# Shaping a nanobody against zeste

A histidine, set in a loop among helices rich in arginine and lysine, marks this site on regulatory protein zeste from Bicyclus anynana. Every structure and outcome here is computed, and nothing has been measured in an assay.

Target: MNSTSKAAPMNKYEAMQLVRLVAASAALTTKNTNATNNKRKEEAWRTITAEFNAKTSGIPRSSSQLRLKWENLKKNARKRSARIRSGLKTGKVYFPPDEVLDKVASLLRSIQHTTPQHSIKRIERLEEEKCKARILRDNALADYLNAKKRKIDQENVEKEIVLAKLKVELENAKLENLKLRRDLNLSE

Starting nanobody: QVQLVETGGGLVQAGGSLRLSCAASGSLFSIDMMGWFRQAPGKEREFVATIIWFGDVTYYADSVKGRFTISRDNGKNMVYLQMHSLKPEDTAIYYCAASNSFVYSDAEYYDYWGQGTQVTVSS

Co-folded model of the target and the binder:
Amino acid sequence: MNSTSKAAPMNKYEAMQLVRLVAASAALTTKNTNATNNKRKEEAWRTITAEFNAKTSGIPRSSSQLRLKWENLKKNARKRSARIRSGLKTGKVYFPPDEVLDKVASLLRSIQHTTPQHSIKRIERLEEEKCKARILRDNALADYLNAKKRKIDQENVEKEIVLAKLKVELENAKLENLKLRRDLNLSE
Amino acid sequence: QVQLVETGGGLVQAGGSLRLSCAASGSLFSIDMMGWFRQAPGKEREFVATIIWFGDVTYYADSVKGRFTISRDNGKNMVYLQMHSLKPEDTAIYYCAASNSFVYSDAEYYDYWGQGTQVTVSS
């Protein structure tokens, strides 16, 4: 493997550390584009790279590798944000949490001062409330069905009592008929 | 999980200065930002200032820029709000808040809050 090959994929811990280091950099969180700012950004990436490699135990990564990863994280966070906005418009509000990309999205919103959009937190709260409401409805339905079953069971017990009484009455009528037949010497 | 306790509020004359302190305790590992909001009677809670918990990046509301300074002392788990040139319109309950996100100006993104400390600026 040559020295210019792609680095091993970052784990979640490494990605989170990178996001935090970018968030702590004034040069990368200020919305300016002049040439002086570009020099500050290059210096910021050197500092971030040194701190990243000091904080993680993996193979040391270059500034260009970390910059590329940050660009990819931004791209993926923007894609995720667009999917969430689209899902809210169509009524599909559940998206599995992605801690890293949600952090990146929160940082991008802060850096860009963009028009407010539905947050992952609001979406998660909405989903939680929908789930709680569903549980309450399901529990109420279960209570209703159990009560209905108990009523049916009770009606069945009452019917069995009536049937038992009718069987006794039938047997008594049969015995009375036999007695009358004997008294009248009928063979039939 | 995280407890925040504000101190330093009080009554001060217009043009005066006051320093608010916020002591944080508990599980601070997930905290990305700490800052201050304020709420005047009959108004919504509004953003004042926040600082990235592990860096020097700060954010301020336009109404306090140049007059207020937020700082931190992670060795003591403290955040401070130094207020200068106070005006009667700065009168409010000031709340310390902490967030595990980077959305700095929206109170909904702050998960932990102190009980607040009253700042009253007399004219």

Numbering is sequential along each chain, not by an antibody scheme. Each round alters the baseline, the best nanobody so far.

## Round 1

Are F54G and V103G likely to harm binding?

Prediction: Yes, severely.

Phe54 in CDR2 packs against target Arg20 and Ala24, and Val103 in CDR3 against target Ser106 and Arg109. Glycine removes both side chains, and no reliable pose emerges. Either loss could be responsible.

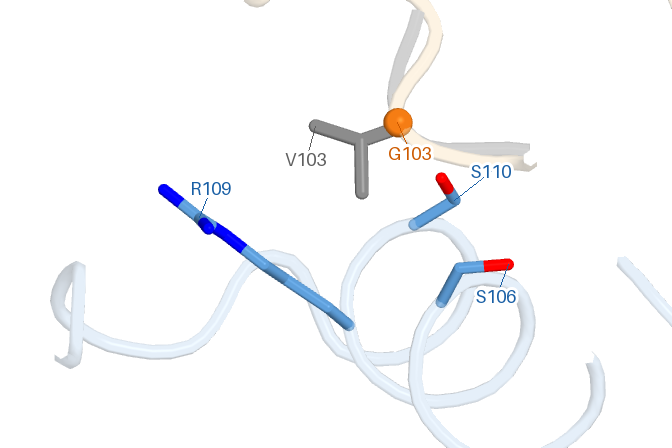
V103G overlaid on the baseline pose, with the old side chain gray, the new residue orange and target Ser106, Arg109 and Ser110 blue. The close-ups each come from a single predicted structure, whose polar contacts are dashed; a bond that most other predictions lack is treated as absent in the text.

## Round 2

How do F54Y and E108A alter recognition of the target?

Prediction: Recognition improves, and both changes enter the baseline.

Tyr54 keeps the packing on target Arg20 and Ala24. In CDR3, position 108 gives up a salt bridge and a backbone hydrogen bond to target Arg125. These contacts do not explain the gain.

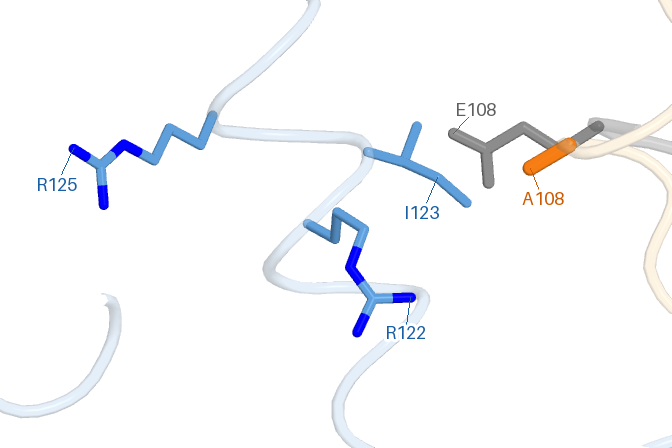
E108A near target Arg122, Ile123 and Arg125.

## Round 3

Briefly: S30A with S101D, and binding?

Prediction: The pair greatly impairs it.

Ser30 in CDR1 only grazes target Arg20 and Lys103, as Ser101 in CDR3 does target Ser106, yet the variant has no dependable pose. Such light contacts leave the cause unclear.

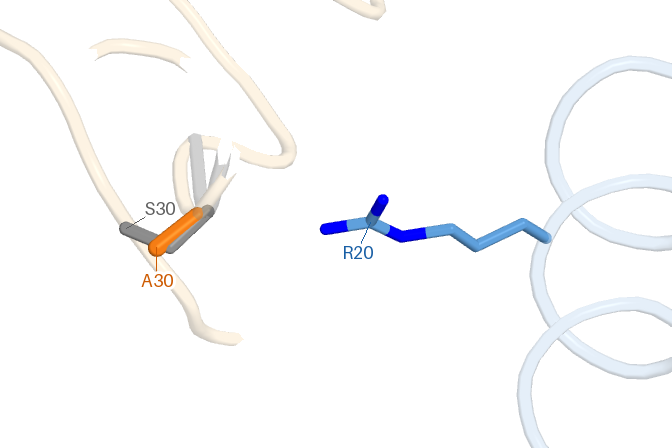
S30A overlaid on the baseline pose beside target Arg20.

## Round 4

Should D106N be considered a downgrade from the baseline?

Prediction: Yes, a steep one.

Asp106 in CDR3 hydrogen-bonds to target Ser119. Asparagine has a similar shape and can also hydrogen-bond, but the model cannot place this variant confidently. The missing negative charge probably matters on so basic a surface.

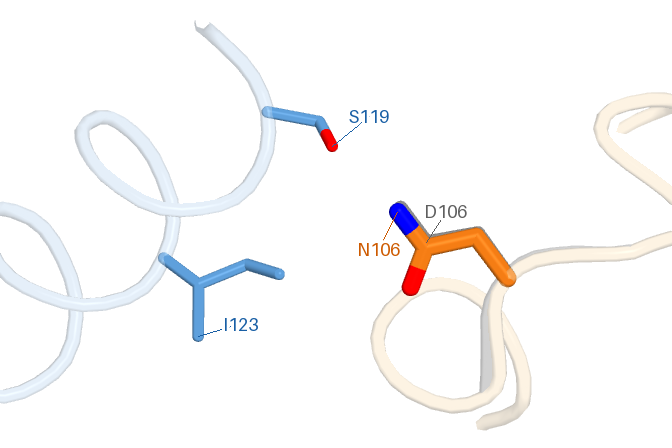
D106N overlaid on the baseline pose near target Ser119 and Ile123.

## Round 5

What happens to binding with Y59R?

Prediction: It likely goes up, and Arg59 is carried forward.

Tyr59 in CDR2 hydrogen-bonds to target Ser110, whereas arginine merely brushes target Thr29, Ser110 and His113. Its flexible reach may suit this polar patch, though the contacts alone do not account for the improvement.

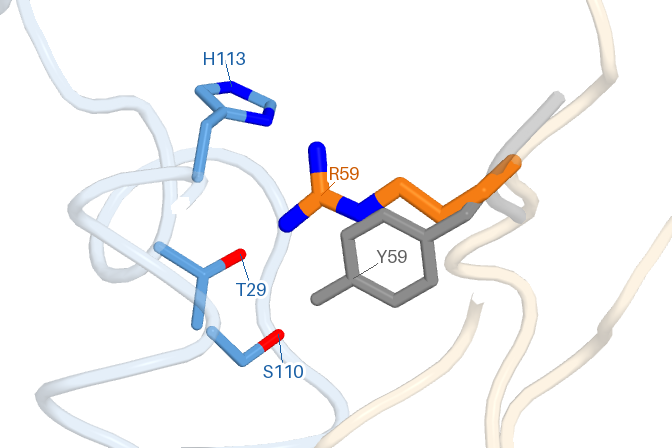
Y59R among target Thr29, Ser110 and His113.

## Round 6

Can the F29D variant out-bind the baseline?

Prediction: No, it falls far short.

Position 29 in CDR1 keeps its backbone hydrogen bond to target Arg20. Binder Asp106 and Asp111 gain salt bridges to target Arg122 and Lys121, while binder Ile52 loses its packing on target Ala24. The ring may support the binder's own loops, a job aspartate would do poorly.

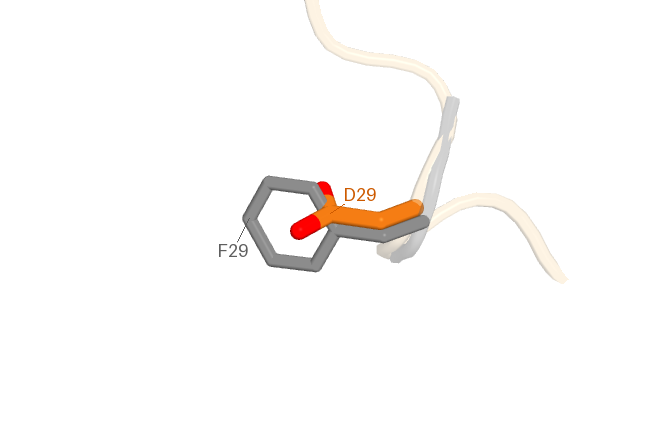
F29D, with no target residue close enough to be drawn.

## Round 7

Are Y54F and Y104L likely to harm binding?

Prediction: Yes, badly.

No credible pose remains. Position 54, packed on target Arg20 and Ala24, returns to its starting residue. In CDR3, leucine cannot make Tyr104's hydrogen bond to target His113 and lacks its ring. That makes Y104L the stronger suspect, though it is not tested alone.

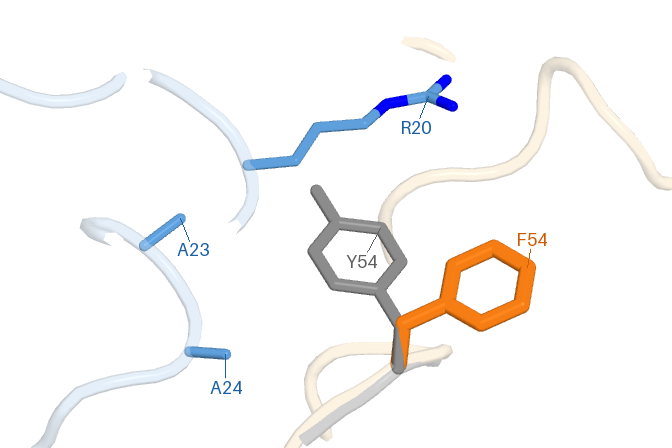
Y54F overlaid on the baseline pose near target Arg20, Ala23 and Ala24.

## Round 8

How do I52G and Y104S alter recognition?

Prediction: Recognition worsens sharply.

Glycine removes the CDR2 side chain packed on target Ala24, and serine is probably too short to reach target His113 as Tyr104 does. The pose becomes uncertain, and the blame cannot be divided.

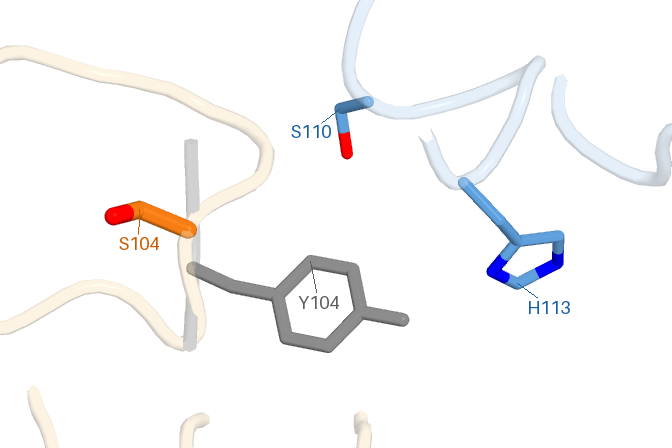
Y104S overlaid on the baseline pose beside target Ser110 and His113.

## Round 9

Briefly: R59G and binding?

Prediction: The change impairs it heavily.

Arg59 touches target Thr29, Ser110 and His113 only lightly, but glycine leaves no trustworthy pose. Since tyrosine also supports a complex, this position seems to need a substantial side chain.

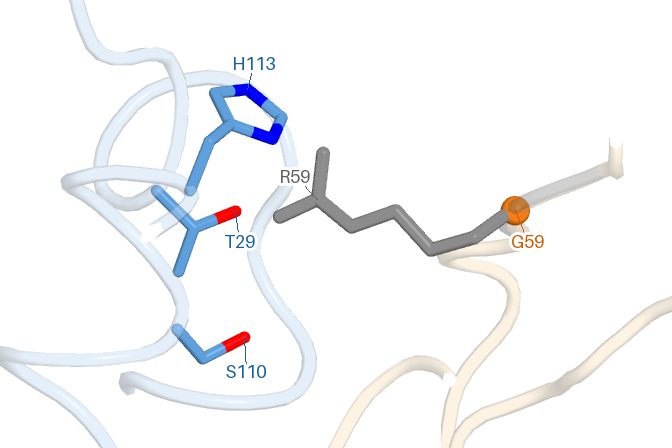
R59G overlaid on the baseline pose near target Thr29, Ser110 and His113.

## Round 10

Is N100D with D106F a downgrade from the baseline?

Prediction: Yes, a major one.

Asn100 in CDR3 makes a backbone hydrogen bond to target Lys103, and Asp106 now just skims target Pro116 and His118. The variant finds no convincing pose. Losing the charge at 106 echoes round 4, but N100D may contribute.

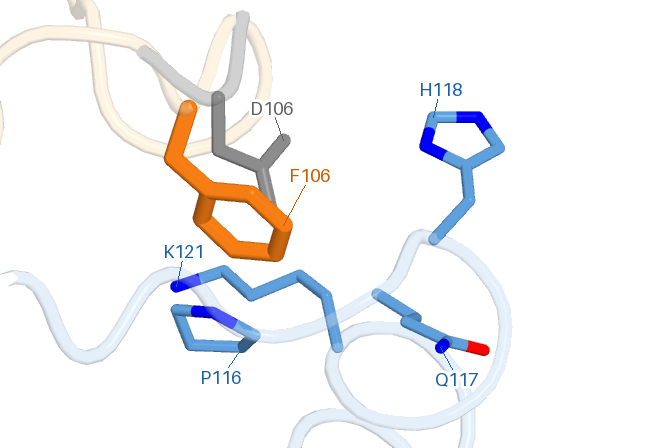
D106F overlaid on the baseline pose near target Pro116, Gln117, His118 and Lys121.

## Round 11

What happens to binding with F29Y and V103D?

Prediction: It likely rises, and both changes join the baseline.

Tyr29 retains a ring and the backbone bond to target Arg20. Where Val103 now makes only glancing contact, aspartate packs on target Ser106 and forms a salt bridge with target Arg109. Binder Arg59 also engages target Ser110 and His113, and binder Asp106 pairs with target Arg122. Charge matching plausibly helps, but neither change is isolated.

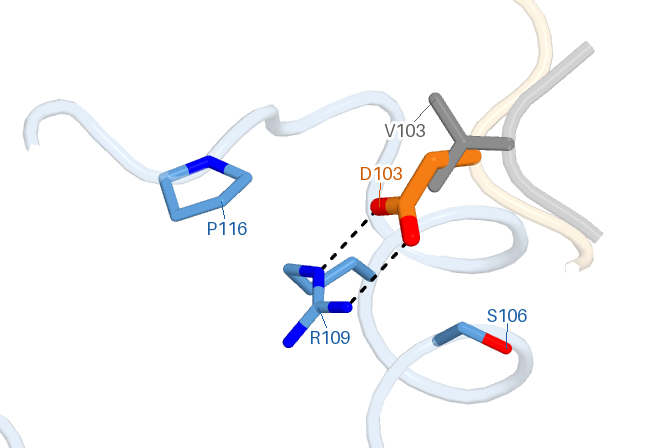
V103D beside target Ser106, Arg109 and Pro116.

## Round 12

Can Y54L with F102V out-bind the baseline?

Prediction: No, it trails by a wide margin.

Phe102 in CDR3 nestles among target Ala23, Lys103, Ser106 and Leu107, while Tyr54 covers target Arg20 and Ala24. With both rings replaced by smaller side chains, no secure pose appears, perhaps because too much packing is lost.

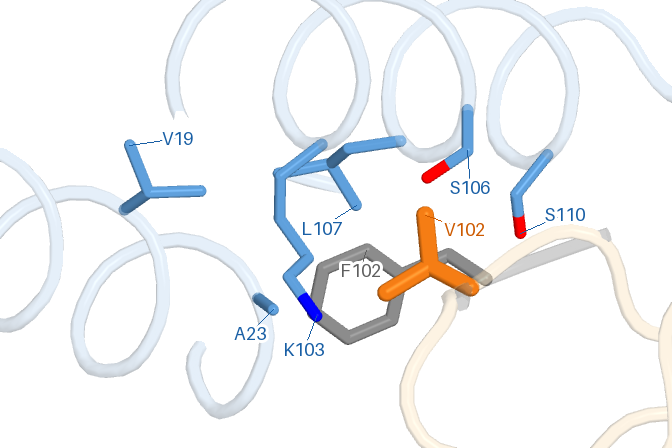
F102V overlaid on the baseline pose among target Val19, Ala23, Lys103, Ser106, Leu107 and Ser110.

## Round 13

Is F102M likely to harm binding?

Prediction: Yes, it likely does.

Methionine keeps the same packing partners and the backbone bond to target Ser106, and binder Asn100 and Tyr109 add hydrogen bonds to target Lys121. A flat, rigid ring presumably fills this pocket better than a flexible chain.

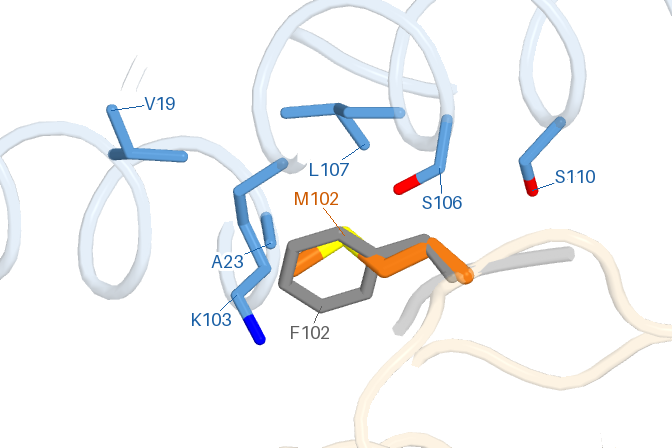
F102M among target Val19, Ala23, Lys103, Ser106, Leu107 and Ser110.

## Round 14

How do G55T and D103E alter recognition?

Prediction: Recognition becomes much worse.

Glu103 preserves the salt bridge to target Arg109, and Thr55 in CDR2 packs on target Ala24, which glycine hardly reaches. Despite new contacts with target His113 and Thr115, binder Val57 leaves target Ala24 and Ala26, and binder Arg59 loses a hydrogen bond to target Ser110. Either larger side chain may nudge the loops out of place.

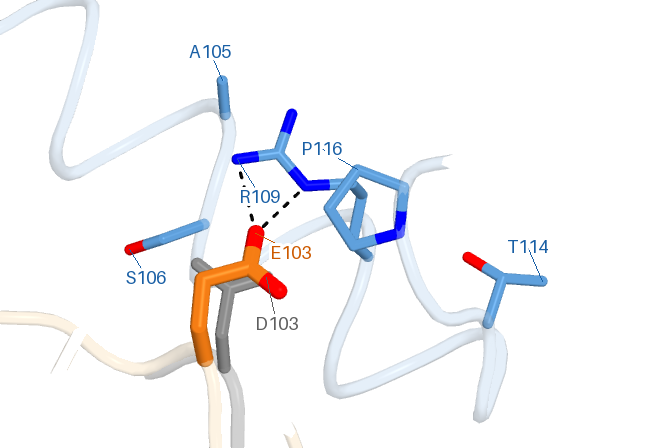
D103E near target Ala105, Ser106, Arg109, Thr114 and Pro116.

## Round 15

Briefly: D103R with Y109D, and binding?

Prediction: The pair strongly impairs it.

Arg103 puts a positive charge beside target Arg109, replacing the salt bridge. Asp109 in CDR3 loses tyrosine's hold on target Pro116, Ser119 and Lys121. The pose shifts, and binder Arg59 releases target Ser110 and His113. Repulsion and lost packing may both contribute.

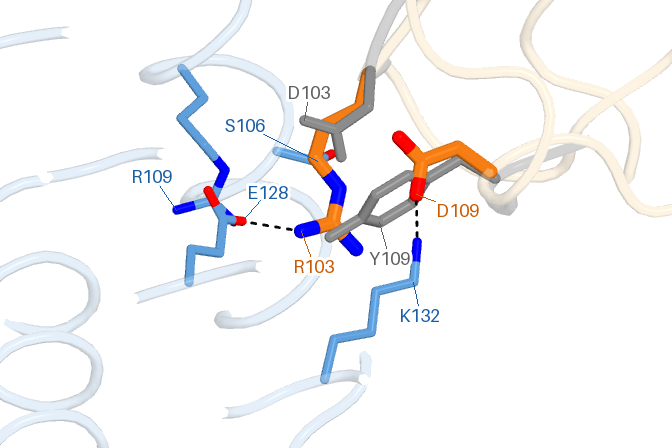
D103R and Y109D, with the old binder overlaid on the new pose, near target Ser106, Arg109, Glu128 and Lys132.

## Round 16

Is Y104F a downgrade from the baseline?

Prediction: No, essentially a lateral move, so Tyr104 stays.

Phenylalanine still packs on target Ser110 and trades the hydrogen bond to target His113 for packing, while binder Arg59 loses contacts with both. Together with rounds 7 and 8, this suggests the ring matters more than the hydroxyl.

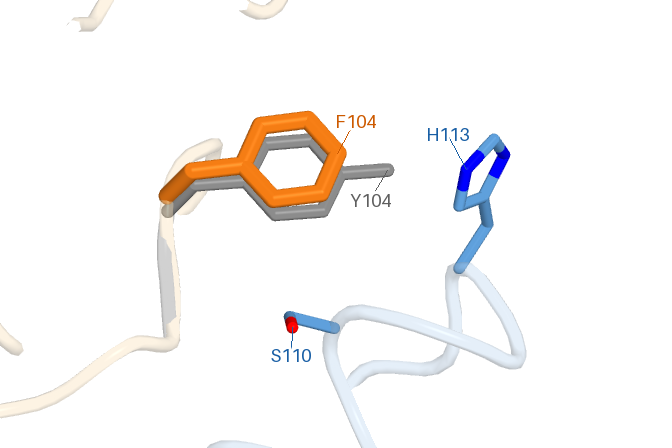
Y104F beside target Ser110 and His113.

## What this target wants

The best design comes from round 11 and carries F29Y, F54Y, Y59R, V103D and E108A. Its modelled interface is confident, and it is predicted to bind far better than the start.

Final nanobody: QVQLVETGGGLVQAGGSLRLSCAASGSLYSIDMMGWFRQAPGKEREFVATIIWYGDVTRYADSVKGRFTISRDNGKNMVYLQMHSLKPEDTAIYYCAASNSFDYSDAAYYDYWGQGTQVTVSS

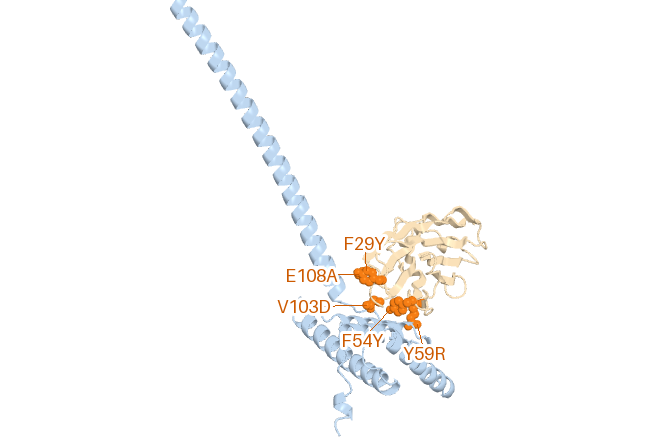
The final complex, with the target pale blue, the binder pale orange and side chains that differ from the start as orange spheres.

The predictions favor aromatic packing: binder Phe102 by target Ala23 and Leu107, Tyr54 over target Arg20 and Ala24, a ring at 104 by target His113, and Tyr109 against target Pro116 and Lys121. Binder Ile52 and Val57 add hydrophobic contact with target Ala24, Arg59 reaches target Thr29 and Ser110, and a ring at 29 seems to help indirectly.

They also favor aspartates facing the target's positive charges: binder Asp32 with Arg20 and Lys103, Asp103 with Arg109, Asp106 with Arg122, and Asp111 with Lys121 and Arg125.

They argue against neutralizing binder position 106, stripping 59 to glycine, or replacing the rings at 29 and 102. Paired changes also caution against shrinking the packing residues or facing target Arg109 with a positive charge. Extra contacts alone are a poor guide, since several variants gain them and are still predicted to bind worse.